How to read a charged and greasy helix face: a binder for ATP synthase subunit delta

How does a small protein hold on to a surface that is half charged and half greasy? That is the problem posed by this target, ATP synthase subunit delta from Bacteria, possibly shown here as a single domain. One target helix offers Lys29, Arg32 and Arg36, all positive, beside the small nonpolar Ala33 and Ala37, with Val41 and the acidic Glu40 further along. Next to these lie Trp51, Leu100 and Leu103, bordered by Asn99, Arg102 and Glu106. A binder must satisfy the charges without spoiling the greasy contacts.

Target sequence: MKWMPRYTRHQSLTSWHAFKGAFMSENAKTARAYARACFEVTQSTVERAKWSEMLAFLAAVSVDADMVRLMSSPSVNRDRLAEVMLKVSAGRLTVQGENLVRLLAENARIHVLPLIAQEFETLCRDADGRMNVRVVSAMALKEQEKIQLASALGKRLGKIITLDNEVDASLIGGAIVYAGDLVIDGSIQGRLQGLANAVIR

The binder is an 87-residue minibinder. Its helix 3 lies along most of this site, while helix 2 adds Arg35 and Met39 near target Glu40.

Starting binder sequence: MTDEERARELARRFRELQALIERWLAEEPDPDDERLLRMVAKGERDVERHLAEGTLTEDVLDDAEERLMALQRLSEFYRFARERRRR

Every structure here is a computer model, and every verdict on binding is a prediction scored from such a model, not a laboratory measurement. Each trial starts from the template, the best design so far.

Trial 1. Suppose someone swapped in Leu74Val/Phe77Met, both on helix 3. Leu74 rests against target Ala37, and Phe77 spreads over target Val41, Gln96, Asn99, Leu100 and Leu103. Would that be an upgrade for predicted binding?

Result: Yes, a predicted upgrade, and the template now carries both mutations. Val74 touches target Ala37 and Val41. Met77 meets Trp51 and Gln96, and its backbone hydrogen-bonds to Asn99. Perhaps slimmer nonpolar side chains settle better here, but the two mutations are not tested apart.

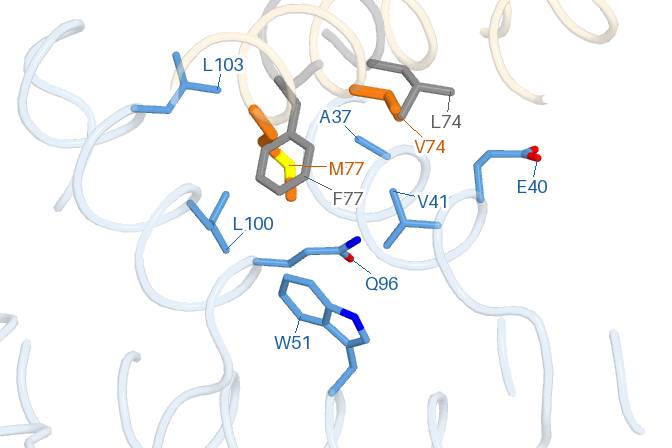
Close-up of Leu74Val/Phe77Met, with the old side chains in gray, the new ones in orange and target residues including Ala37, Val41, Trp51 and Gln96 in blue. Only one of the repeated predictions is pictured each time, with dashes for its possible hydrogen bonds; the text counts only contacts that most of the models share.

Trial 2. Does Met39Ala/Ala70Leu weaken predicted binding? Met39, on helix 2, only grazes target Glu40. Ala70, on helix 3, sits against target Arg36.

Result: Yes, it does, and by a large margin in the prediction, so the template is unchanged. The model settles on no trustworthy placement for this variant, which leaves no new contacts to read. One possibility is that Leu70 is too bulky for a spot that holds alanine, but the loss of Met39 could matter too.

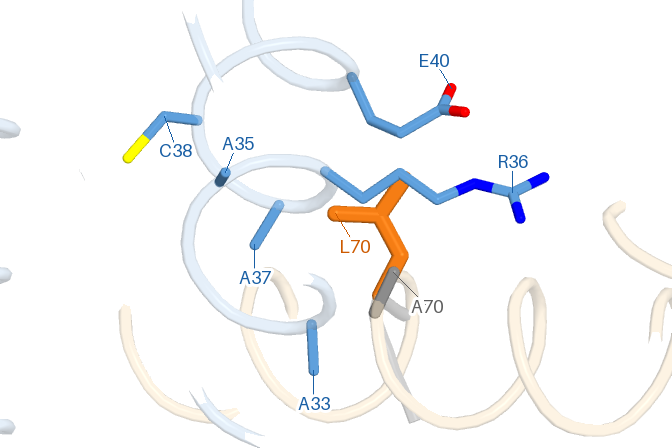
Close-up of Ala70Leu, laid onto the earlier design's pose, near target Ala33, Arg36, Ala37 and Glu40.

Trial 3. Relative to the template, would Glu66Lys/Arg79Glu be expected to raise or lower binding to the target? Both residues are on helix 3 and both reverse their charge. Glu66 forms salt bridges with target Arg32 and Arg36, and Arg79 forms one with target Glu106.

Result: Lower it, most likely, and by a lot. The template stays. Neither new side chain keeps a steady contact with the target, and the salt bridge from binder Asp63 to Arg36 goes as well. The likely reason is plain charge: lysine now faces arginines, and glutamate faces glutamate.

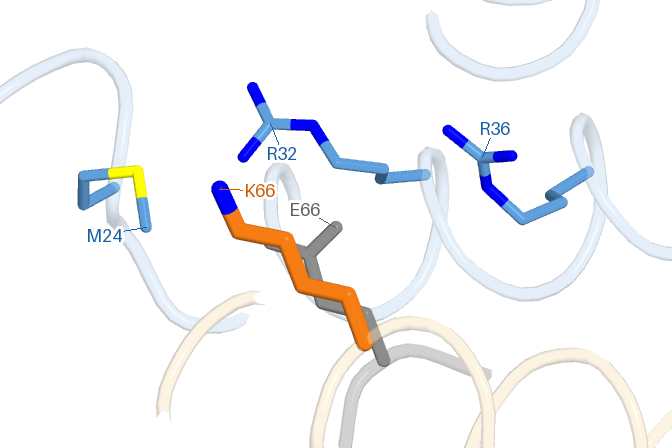
Close-up of Glu66Lys beside target Arg32 and Arg36.

Trial 4. Suppose someone swapped in Met69Leu/Phe80Tyr on helix 3. Met69 lies against target Lys29 and Ala33, and Phe80 against target Asn99, Arg102 and Leu103. Would that be an upgrade for predicted binding?

Result: No, a predicted downgrade, and the template is kept. Leu69 only brushes Ala33. Tyr80 gains a hydrogen bond to Glu106 but loses its contact with Leu103. It may be that the added hydroxyl does not repay the lost nonpolar contact, though Leu69 could share the blame.

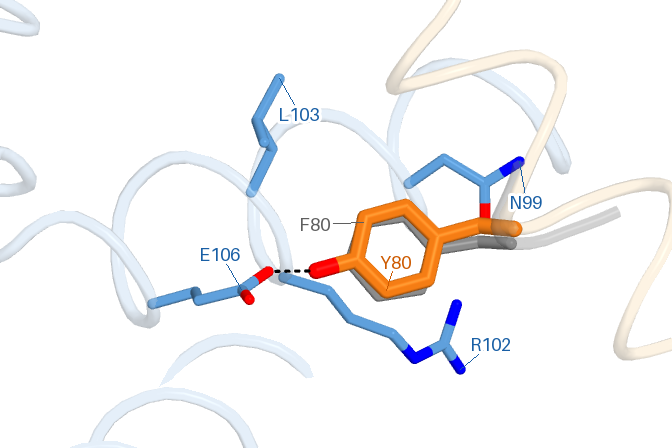
Close-up of Phe80Tyr near target Asn99, Arg102, Leu103 and Glu106.

Trial 5. Does Met77Asn/Phe80Pro weaken predicted binding? On helix 3, Met77 touches target Trp51 and Gln96 and its backbone hydrogen-bonds to Asn99. Phe80 covers target Asn99, Arg102 and Leu103.

Result: Yes, it does, with a large predicted loss. The template does not change. Again the model offers no reliable pose, so the new contacts are unknown. Proline is a poor fit inside most helices, and asparagine is polar where methionine was greasy; either could plausibly be the cause.

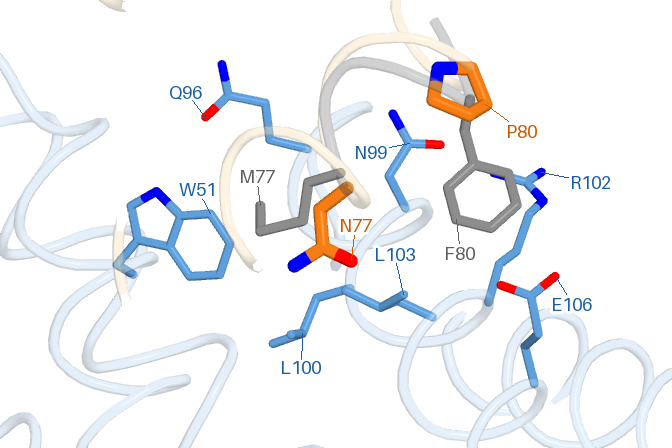
Close-up of Met77Asn/Phe80Pro, laid onto the earlier design's pose, near target Trp51, Gln96, Asn99 and Leu103.

Trial 6. Relative to the template, would Glu66Gln/Phe80Asn be expected to raise or lower binding to the target? Glu66 holds its salt bridges to target Arg32 and Arg36, and Phe80 its contacts with target Asn99, Arg102 and Leu103.

Result: Lower it, most likely, and far lower. The mutations are dropped. Gln66 still lies against Arg32, but without a charge to pair. Asn80 hydrogen-bonds to Glu106 and loses all three of the phenylalanine's contacts. A small polar side chain probably cannot replace that nonpolar surface.

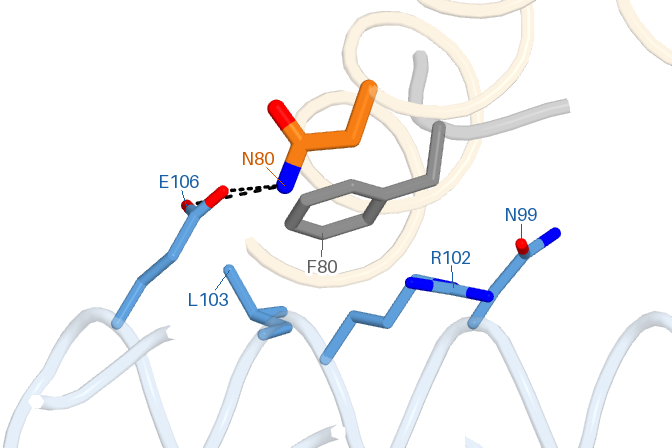
Close-up of Phe80Asn near target Asn99, Arg102, Leu103 and Glu106.

Trial 7. Suppose someone swapped in Arg13Glu/Glu66Ile/Leu71Gln. Arg13, on helix 1, and Leu71, on helix 3, make no steady contact with the target. Glu66 still has its salt bridges to target Arg32 and Arg36. Would that be an upgrade for predicted binding?

Result: Yes, a predicted upgrade, and all three mutations join the template. Ile66 lies against target Lys29 and Arg32, Gln71 just grazes Glu40, and Glu13 still touches nothing. Isoleucine may suit the carbon-rich stems of those long side chains. Why that outweighs two salt bridges, the contacts do not show, and the three mutations are never separated.

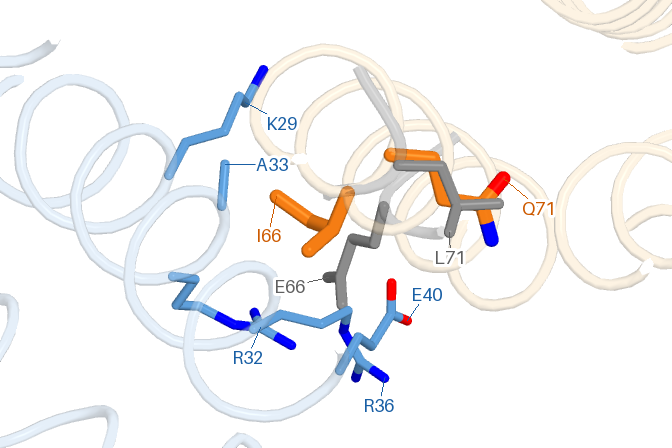
Close-up of Glu66Ile/Leu71Gln near target Lys29, Arg32, Ala33, Arg36 and Glu40.

Trial 8. Does Glu65Gln/Ile66Met/Tyr78Leu weaken predicted binding? All three are on helix 3. Glu65 forms a salt bridge with target Lys29, Ile66 touches target Lys29 and Arg32, and Tyr78 rests on target Val41.

Result: Yes, it does, and severely by prediction. The template holds. Met66 keeps both old contacts and adds Ala33, yet Gln65 and Leu78 lose theirs. The missing charge pair with Lys29 is a likely contributor, but not a proven one.

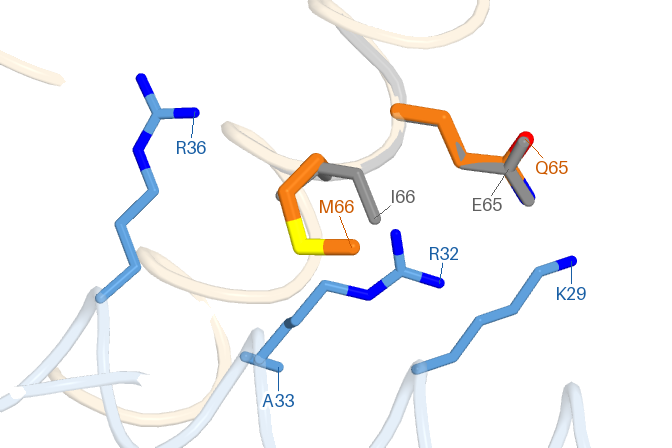
Close-up of Glu65Gln/Ile66Met, with the old binder laid onto the new pose, near target Lys29, Arg32, Ala33 and Arg36.

Trial 9. Relative to the template, would Arg79Leu/Phe80Gln be expected to raise or lower binding to the target? On helix 3, Arg79 pairs with target Glu106, while Phe80 touches target Asn99, Arg102, Leu103 and Glu106.

Result: Lower it, most likely, by a large step, and the template is retained. The binder shifts in its modelled pose. Leu79 has no steady contact, and Gln80 has only faint ones with the four residues that Phe80 covered. Leucine cannot pair with an acid, and glutamine is a polar stand-in for an aromatic ring; both probably cost something.

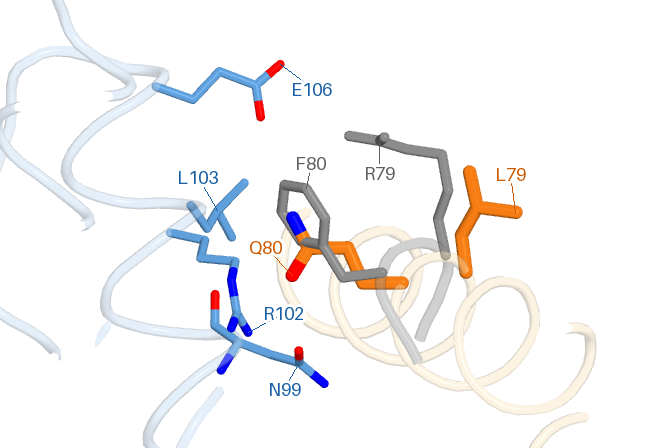
Close-up of Arg79Leu/Phe80Gln near target Asn99, Arg102, Leu103 and Glu106.

Trial 10. Suppose someone swapped in Arg73Ala/Ser75Ala on helix 3. Arg73 lies against target Tyr34 and Leu103, and Ser75 has no steady contact. Would that be an upgrade for predicted binding?

Result: Yes, a predicted upgrade, and the template takes up both alanines. The pose shifts. Ala73 now touches target Trp3 and Tyr34, Ala75 skims Tyr7, and Met77 gains contact with Asn99. Arginine's bulk and charge seem dispensable at position 73, though the pair is tested only together.

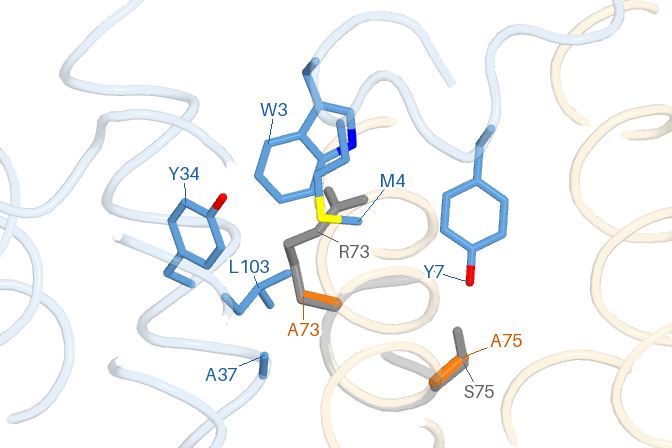
Close-up of Arg73Ala/Ser75Ala, with the old binder laid onto the new pose, near target Trp3, Tyr7, Tyr34 and Leu103.

Trial 11. Does Val40Ala/Gln72Glu/Met77Ile weaken predicted binding? Val40, on helix 2, has no steady contact. On helix 3, Gln72 hydrogen-bonds to target Trp3, and Met77 touches target Trp51, Gln96, Asn99 and Leu100, with its backbone hydrogen-bonded to Asn99.

Result: Yes, it does, and the predicted drop is large. The template stands. The pose shifts, and Glu72 gains ground, touching Trp3, Pro5, Arg6 and Tyr7 and hydrogen-bonding to the backbone of Arg6. Ile77, however, keeps only Gln96, and Arg79 loses its salt bridge to Glu106. Isoleucine is shorter than methionine and may not reach as far.

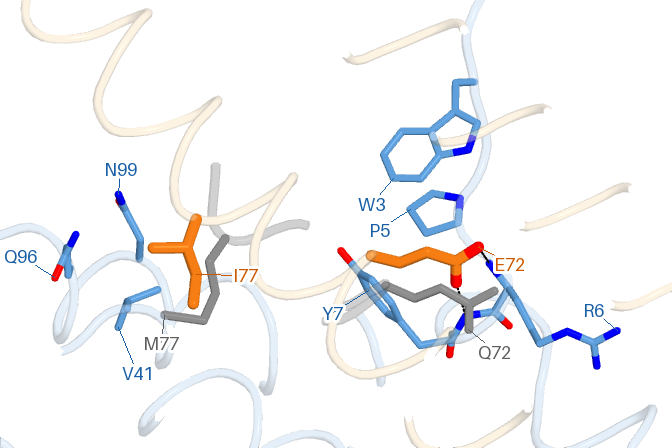
Close-up of Gln72Glu/Met77Ile near target Trp3, Arg6, Tyr7, Gln96 and Asn99.

Trial 12. Relative to the template, would Ala73Tyr/Phe80Leu be expected to raise or lower binding to the target? Ala73 touches target Trp3 and Tyr34, and Phe80 touches target Asn99, Arg102 and Leu103, both from helix 3.

Result: Neither; it would likely leave binding about unchanged, and the template is not replaced. Tyr73 reaches Ala33, Tyr34 and Leu103. Leu80 keeps Asn99 and Leu103 but not Arg102, and the Met77 backbone loses its hydrogen bond to Asn99. Gains and losses may cancel, with leucine at least keeping position 80 nonpolar.

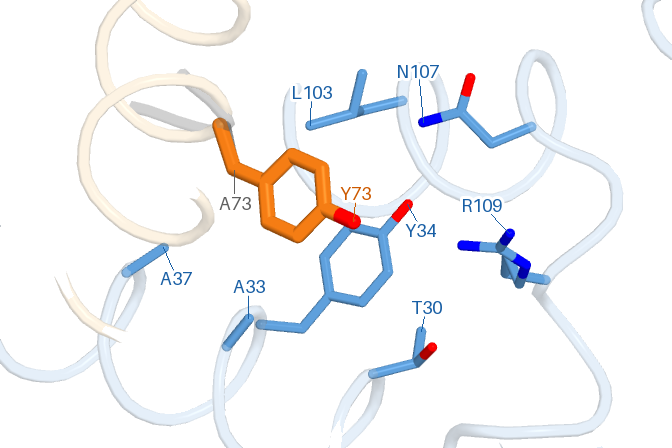
Close-up of Ala73Tyr near target Ala33, Tyr34 and Leu103.

Trial 13. Suppose someone swapped in Glu9Ala/Glu76Phe. Glu9, on helix 1, has no steady contact. Glu76, on helix 3, is busy: it touches target Met4, Tyr7 and Leu103, forms a salt bridge with Arg6 and hydrogen-bonds to Tyr7, despite sitting near the like-charged Glu106. Would that be an upgrade for predicted binding?

Result: No, a predicted downgrade, and a large one. The template remains. The pose shifts, Phe76 keeps only Leu103, and Met77 loses Trp51. Phenylalanine can offer no charge to Arg6, which is probably part of the cost.

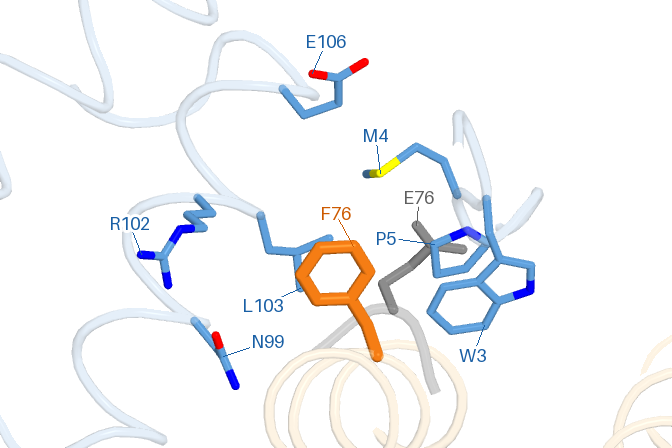
Close-up of Glu76Phe near target Met4, Leu103 and Glu106.

Trial 14. Does Glu65Asp/Val74Tyr weaken predicted binding? On helix 3, Glu65 lies against target Lys29 and forms a salt bridge with it, and Val74 touches target Ala37 and Val41.

Result: Yes, it does, again with a large predicted loss, and neither mutation is kept. The pose shifts. Asp65 has the same charge but no steady contact, and Tyr74 touches Glu40 and Val41 but not Ala37. Aspartate may be too short, and tyrosine too large; the trial cannot say which matters more.

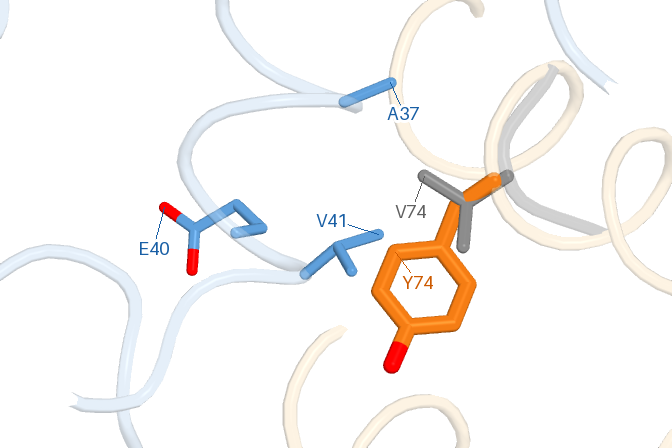
Close-up of Val74Tyr, with the old binder laid onto the new pose, near target Ala37, Glu40 and Val41.

Trial 15. Relative to the template, would Gln71Leu/Val74Leu be expected to raise or lower binding to the target? On helix 3, Gln71 merely skims target Glu40, and Val74 sits against target Ala37 and Val41.

Result: Lower it, most likely, and the template is left alone. Leu71 has no steady contact, Leu74 touches Ala37, Glu40 and Val41 only lightly, and Tyr78 loses Val41. The longer leucine may fit less snugly than valine beside small Ala37.

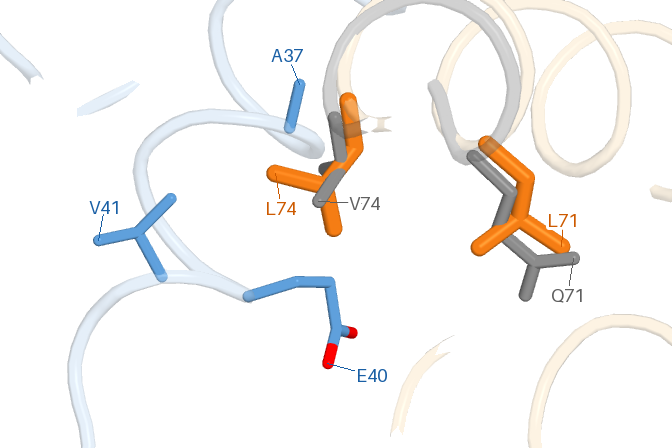
Close-up of Gln71Leu/Val74Leu near target Ala37, Glu40 and Val41.

Trial 16. Suppose someone swapped in Arg35Tyr/Arg79Phe. Arg35, on helix 2, uses its side chain to hydrogen-bond to the backbone of target Glu40 and also touches Gln43. Arg79, on helix 3, pairs with target Glu106 and lies against Arg6, a like charge. Would that be an upgrade for predicted binding?

Result: No, a predicted downgrade, so the template survives. The pose shifts. Tyr35 only grazes Glu40, and Phe79 moves onto Arg9. Losing the positive charge opposite Glu106 is a reasonable suspect, alongside the lost hydrogen bond from Arg35.

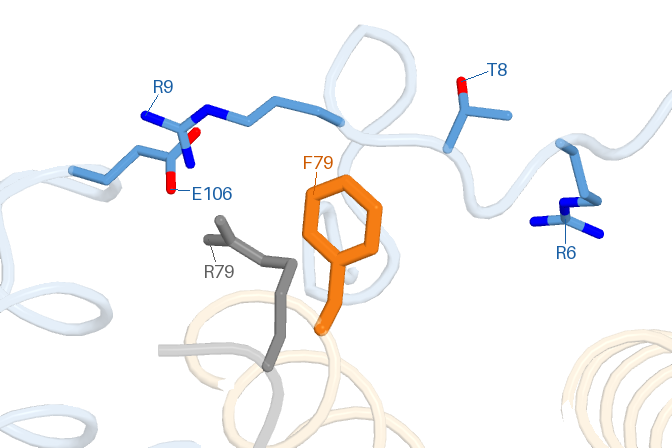
Close-up of Arg79Phe near target Arg6, Arg9 and Glu106.

The best design is therefore the template left by trial 10, carrying Leu74Val/Phe77Met, Arg13Glu/Glu66Ile/Leu71Gln and Arg73Ala/Ser75Ala. It is predicted to bind far better than the starting design.

Final binder sequence: MTDEERARELAREFRELQALIERWLAEEPDPDDERLLRMVAKGERDVERHLAEGTLTEDVLDDAEIRLMAQQAVAEMYRFARERRRR

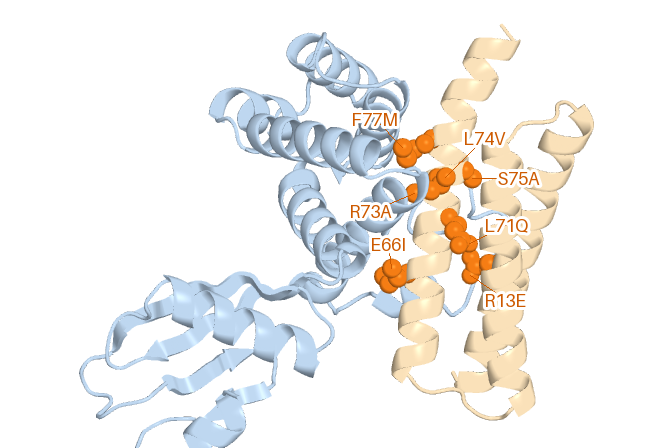
The whole final complex, with the target in pale blue, the binder in pale orange and the side chains that differ from the start as orange spheres.

So what does this target want from a binder? The predictions favor one helix that changes character along its length. Near target Lys29, they favor glutamate at position 65, since neither glutamine nor aspartate keeps the salt bridge. Beside it, isoleucine at 66 is in the best design, while lysine, glutamine and methionine each appear in losing combinations.

In the middle, the predictions favor compact nonpolar side chains: alanine at 70, and valine at 74 rather than leucine or tyrosine. Methionine at 77 does better than phenylalanine, asparagine or isoleucine in the combinations tried. Position 73 is more forgiving, as alanine and tyrosine both appear in good designs. Position 80 calls for a nonpolar side chain: phenylalanine serves well and leucine may be tolerated, whereas every design with a polar residue or proline there is predicted to be worse.

At the charged edge, glutamate at 76 answers target Arg6, and arginine at 79 answers Glu106; all three replacements of Arg79 lose that salt bridge and score worse. What to avoid, then, is a like charge facing the target's own, bulk beside its small alanines, and polar groups in place of greasy ones. Because nearly every trial combines mutations, these remain patterns to test one at a time, not settled rules.